Side-chain replacements in a minibinder against a methyltransferase-related protein

The target was a bacterial methylated-DNA--protein-cysteine methyltransferase-related protein.

Target sequence: MANVDRPFEAVWKIVKKIPRGRVATYGQISQLIGRRLTPVGVGWAIRAAGDDRIPWQRVVNASGGISTDDQHPGLQRAMLEAEGVRFERDGRIDLARYGWKPRLR

Starting binder, 86 residues: DSLLRFLRWLGRNPPALITAREALYLIELTVERVKRSPPVSRAARRSYRRYFEGWVERARDEGILTADDVRRGLRAFDRALRRLAA

The target's site comprised Pro7, Phe8, Val40, Gly41, Trp44 and Arg47 to Ala49 in helices, with loop residues including Asp5, Leu37, Thr38 and Gly50. All structures and binding effects were computed, not measured, and may be mistaken. Each mutant was compared with its parent, the best design up to that point.

1. Grafting I18F onto the starting binder greatly loosened its predicted grip. Binder Ile18, in a loop, had rested against target Trp44, but the mutant could not be placed reliably. The larger, rigid phenyl ring may not have fitted that space. The parent stayed.

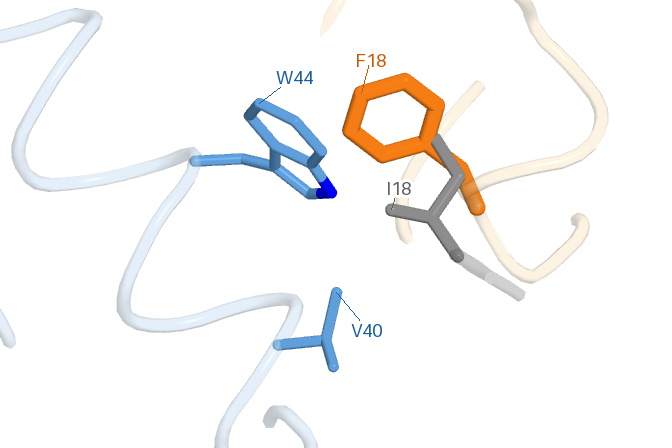
I18F near target Val40 and Trp44, with the old side chain gray, the new one orange and target residues blue. The close-ups each come from a single predicted structure, whose polar contacts are dashed; the text follows the consensus of the predictions, so the two can differ.

2. The entry for P15L+L17F was a large predicted regression, and the pair was dropped. Binder loop residues Pro15 and Leu17 had only grazed target Trp44 and Val40, respectively, yet no dependable binding mode remained. Lost proline rigidity or added bulk could have disturbed the loop.

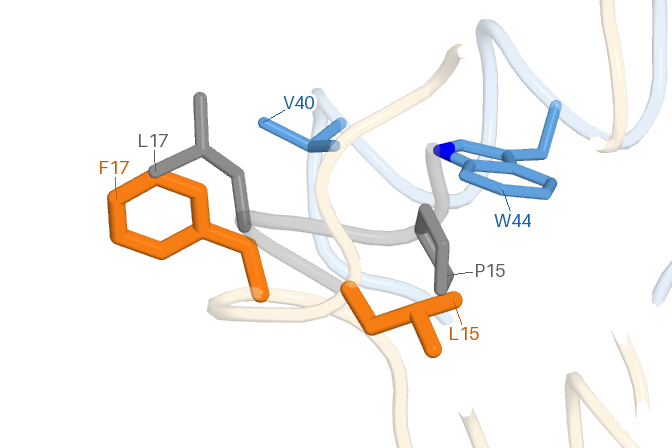
P15L+L17F beside target Val40 and Trp44.

3. With W9R+Y25R, the complex was expected to be far less stable, so the parent stood. Binder Trp9 in helix 1 had lain against target Trp44 and Arg47, while Tyr25 in helix 2 met target Pro7, Phe8 and Leu37 and hydrogen-bonded to Asp5. Flexible cations probably replaced these rings poorly, though their effects were not separated.

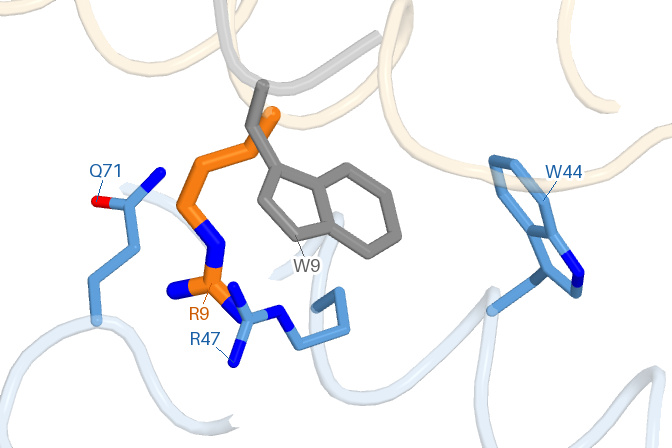
W9R overlaid on the parent's pose, with target Trp44, Arg47 and Gln71.

4. The complex bearing V40S was predicted to be much tighter, and this mutant became the parent. Binder position 40, in a loop, made no lasting target contact as valine or serine, although binder Leu17 now settled against target Trp44. Serine may have suited the loop better, but the contacts did not directly explain the gain.

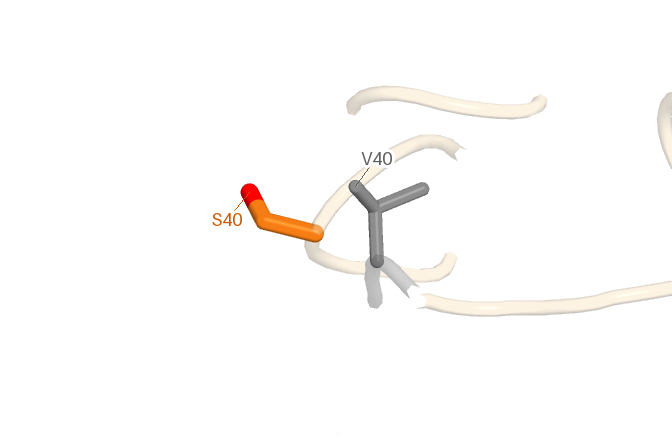
V40S in the binder, with no target residue near enough to draw.

5. Where I18F+L29A was made, predicted affinity fell sharply, and the pair was discarded. Binder Ile18 had touched target Trp44, and Leu29 in helix 2 had reached target Phe8 and Trp12. I18F had already been damaging alone and could account for the loss, leaving the alanine's effect unknown.

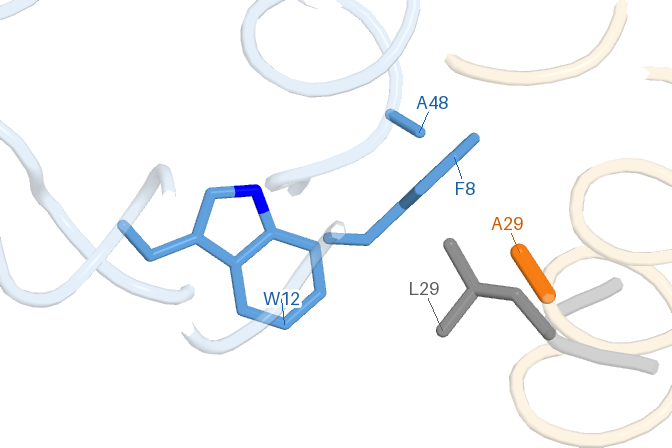
L29A overlaid on the parent's pose, with target Phe8, Trp12 and Ala48.

6. Adding W9G+Y25K greatly weakened the modelled grip, and neither was kept. Glycine removed the binder ring that had covered target Trp44 and Arg47, and may have destabilized helix 1. Lysine could in principle pair with target Asp5, but lacked tyrosine's flat face for Pro7, Phe8 and Leu37.

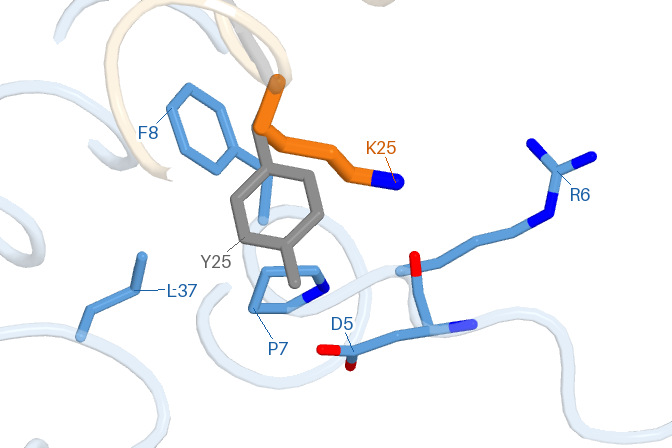
Y25K overlaid on the parent's pose, with target Asp5, Pro7, Phe8 and Leu37.

7. L17E+Y25R registered as a large computed step back and was set aside. Binder Leu17 had leaned on target Trp44, and Tyr25 on the patch around target Phe8. Both replacements brought charge to largely nonpolar surfaces, where shedding water was probably costly, and either could have been responsible.

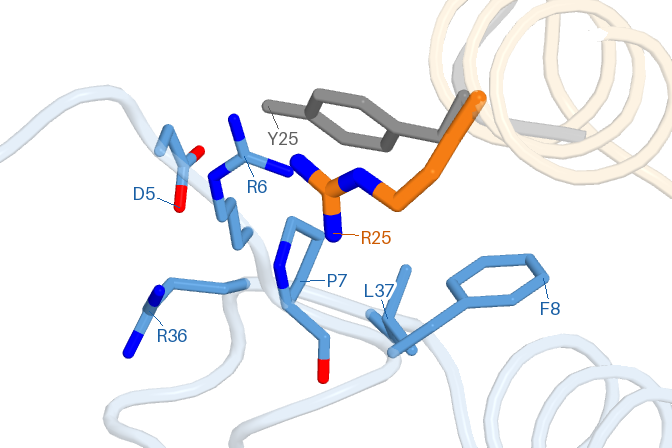
Y25R overlaid on the parent's pose, with target Asp5, Pro7, Phe8 and Leu37.

8. Once the binder acquired N13Q+R21M, the complex was predicted to be more stable, and both were carried forward. Binder Gln13, one methylene longer than asparagine, preserved the loop's contact with target Trp44. In helix 2, Met21 gave up arginine's salt bridge to target Asp5 and found no steady partner, while binder Ser2 gained contact with target Gly50. The bridge thus seemed dispensable, but neither replacement could be credited alone.

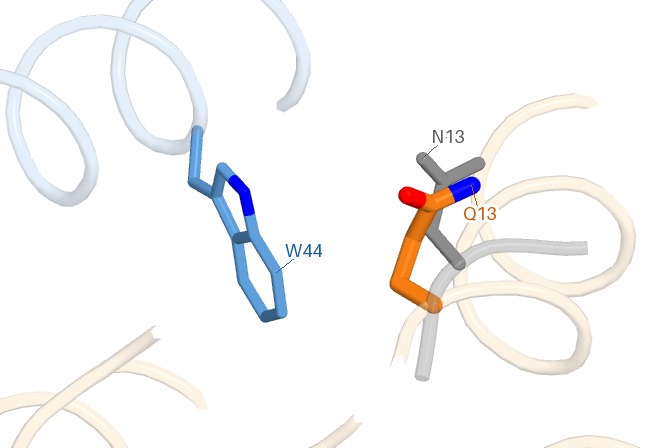
N13Q beside target Trp44.

9. The complex bearing E22H was modelled as far looser, leaving the parent in place. Binder Glu22 in helix 2 had nestled against target Leu37 and Thr38, hydrogen-bonding to both the backbone and side chain of Thr38. A carboxylate can accept both bonds at once, a geometry histidine probably could not reproduce.

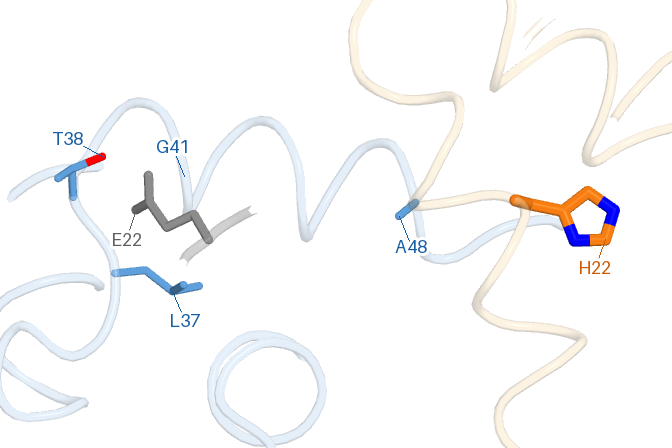
E22H overlaid on the parent's pose, with target Leu37, Thr38, Gly41 and Ala48.

10. When I18F was made in the current parent, predicted affinity again dropped steeply, and it was rejected. Binder Ile18 had still adjoined target Trp44, whereas the mutant found no convincing placement. The same result in two backgrounds suggested a local requirement for shape, beyond hydrophobicity.

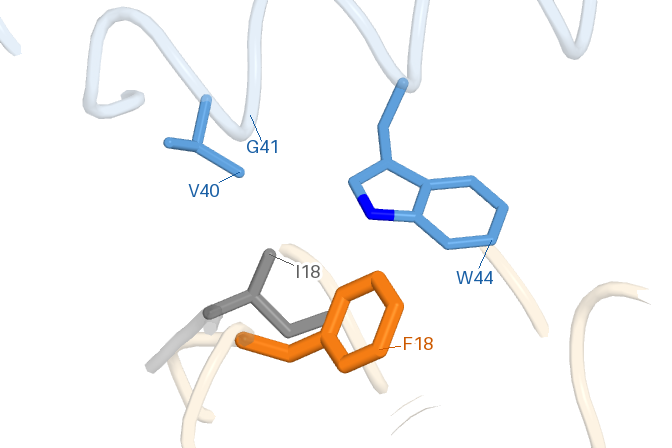
I18F near target Val40, Gly41 and Trp44.

11. Introducing L26G severely loosened the predicted hold, so leucine stayed. From helix 2, binder Leu26 had spanned target Phe8 and Trp44. Glycine presumably left a cavity between these rings, and its flexible backbone may also have weakened the helix.

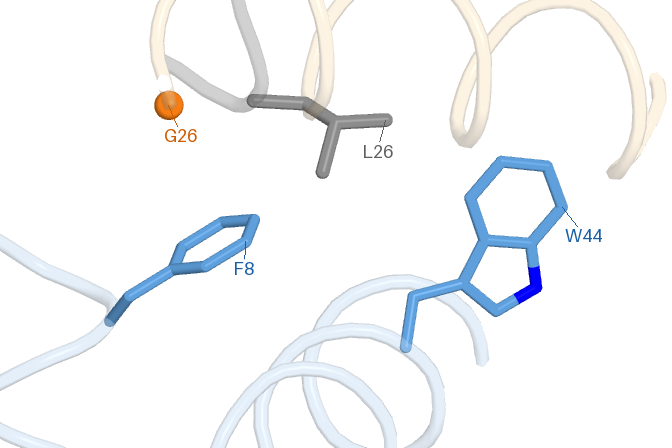
L26G overlaid on the parent's pose, with target Phe8 and Trp44.

12. The result for I18F+E22N was a major predicted regression, and the parent was retained. Asparagine, shorter than binder Glu22 and neutral, may have fallen short of the hydrogen bonds to target Thr38. However, replacing Ile18 beside target Trp44 had been enough to harm this parent, so E22N could not be judged separately.

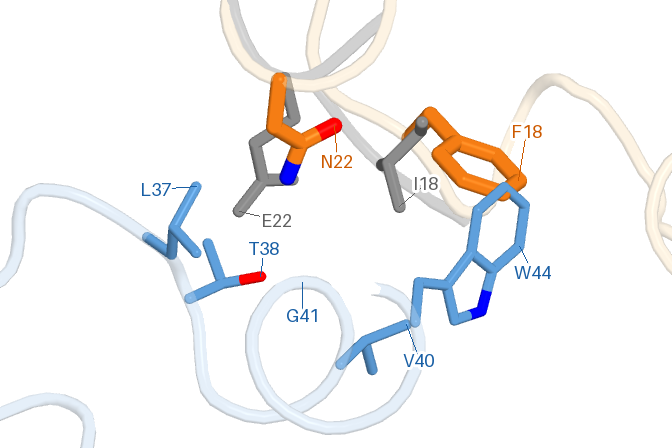
I18F+E22N overlaid on the parent's pose, with target Leu37, Thr38, Val40, Gly41 and Trp44.

13. With W9R alone, the complex was expected to be much less stable, and tryptophan was kept. Binder Trp9 had offered a broad ring to target Trp44 and Arg47. Arginine can stack on tryptophan, but here it probably sacrificed nonpolar surface and brought like charge near target Arg47. This replacement might have sufficed to explain mutant 3.

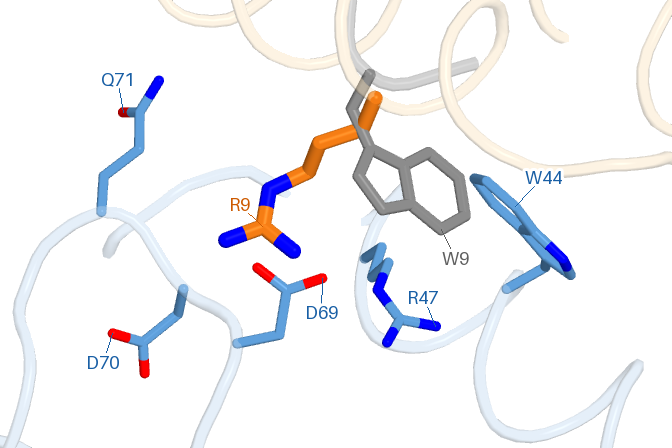
W9R near target Trp44, Arg47, Asp69, Asp70 and Gln71.

14. The complex carrying F6R+E28L was computed to be far looser, and both were dropped. Binder Phe6 in helix 1 had pressed against target Arg47 and Ala48, whereas Glu28 in helix 2 had no persistent contact. Trading a ring for a cation beside target Arg47 seemed the likelier cause, though it was not isolated.

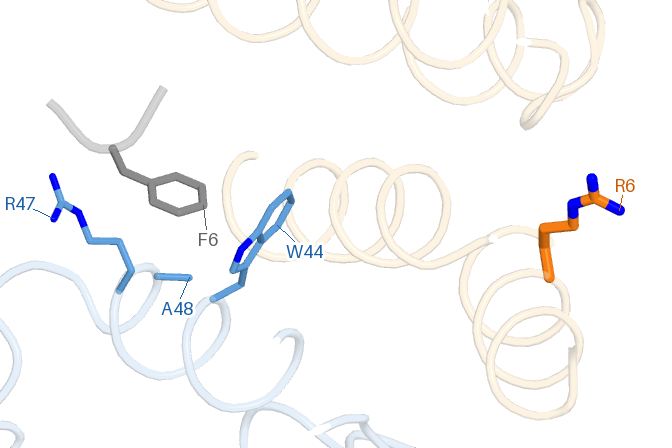
F6R overlaid on the parent's pose, with target Trp44, Arg47 and Ala48.

15. Where E22Q+E28L was introduced, modelled affinity plunged, and the parent remained. Glutamine matched the length of binder Glu22 but lost its charge and swapped an acceptor oxygen for a donor group, plausibly upsetting the bonds to target Thr38. E28L, although outside the steady contacts, was never tested alone and could have contributed.

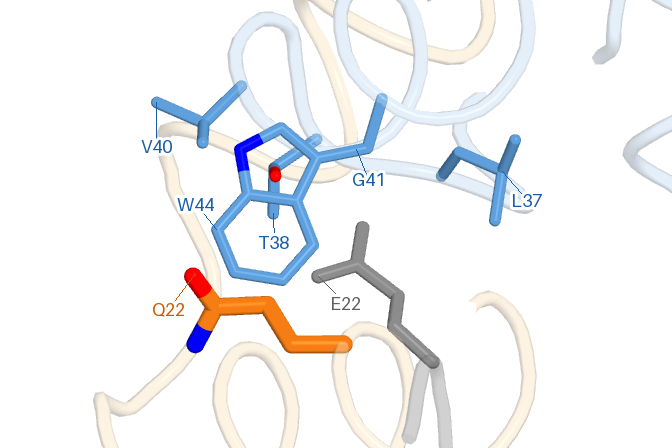
E22Q overlaid on the parent's pose, with target Leu37, Thr38, Val40, Gly41 and Trp44.

16. Grafting M21R+L29A onto the parent improved its predicted grip, and both were kept. Binder Ala29 still touched target Phe8 but lost leucine's reach to Trp12. The restored Arg21 had no stable target partner, and binder Ser2 lost its contact with target Gly50. These contacts did not explain the gain, nor could it be assigned to one replacement. Alanine's acceptance here did point to I18F as the problem in mutant 5.

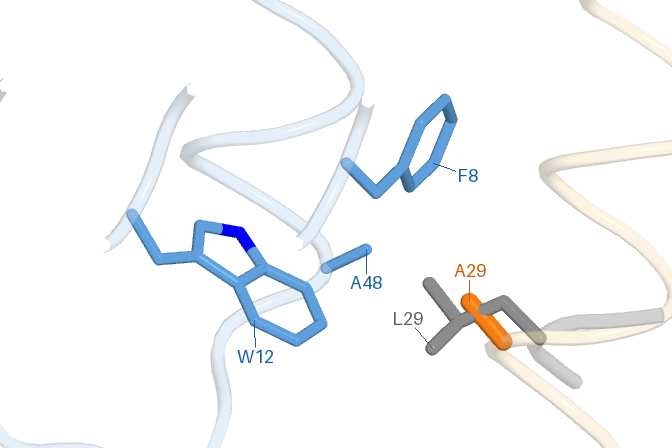
L29A near target Phe8, Trp12 and Ala48.

Mutant 16 was the best design overall and was predicted to bind far better than the start, from which it differed by N13Q+L29A+V40S.

Final sequence: DSLLRFLRWLGRQPPALITAREALYLIEATVERVKRSPPSSRAARRSYRRYFEGWVERARDEGILTADDVRRGLRAFDRALRRLAA

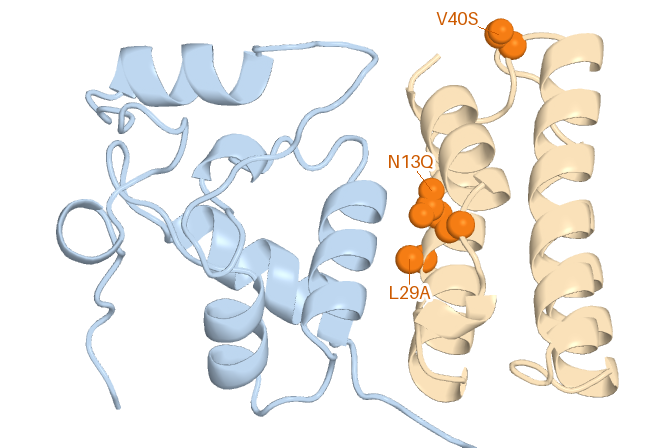
The final complex, with the target pale blue, the binder pale orange and side chains that differ from the start as orange spheres.

The predictions favored a binder that surrounded target Trp44 with mostly nonpolar side chains: Trp9, Leu10, Gln13, Leu17, Ile18, Leu26 and Trp55. Single replacements argued most clearly for a broad aromatic ring at binder position 9, a compact branched side chain at 18, a leucine at 26 bridging to target Phe8, and a glutamate at 22 to hydrogen-bond with target Thr38. Paired replacements gave less direct support to aromatic rings at binder position 6, against target Arg47 and Ala48, and at 25, against target Pro7 and Phe8. Binder Arg33 added a hydrogen bond to the backbone of target Arg47.

Elsewhere on the binder, the models preferred serine to valine at 40, accepted alanine at 29 and needed no salt bridge from 21. They disfavored phenylalanine at 18, glycine at 26, and every mutant that gave up Glu22 or put a positive charge in place of an aromatic ring at the interface.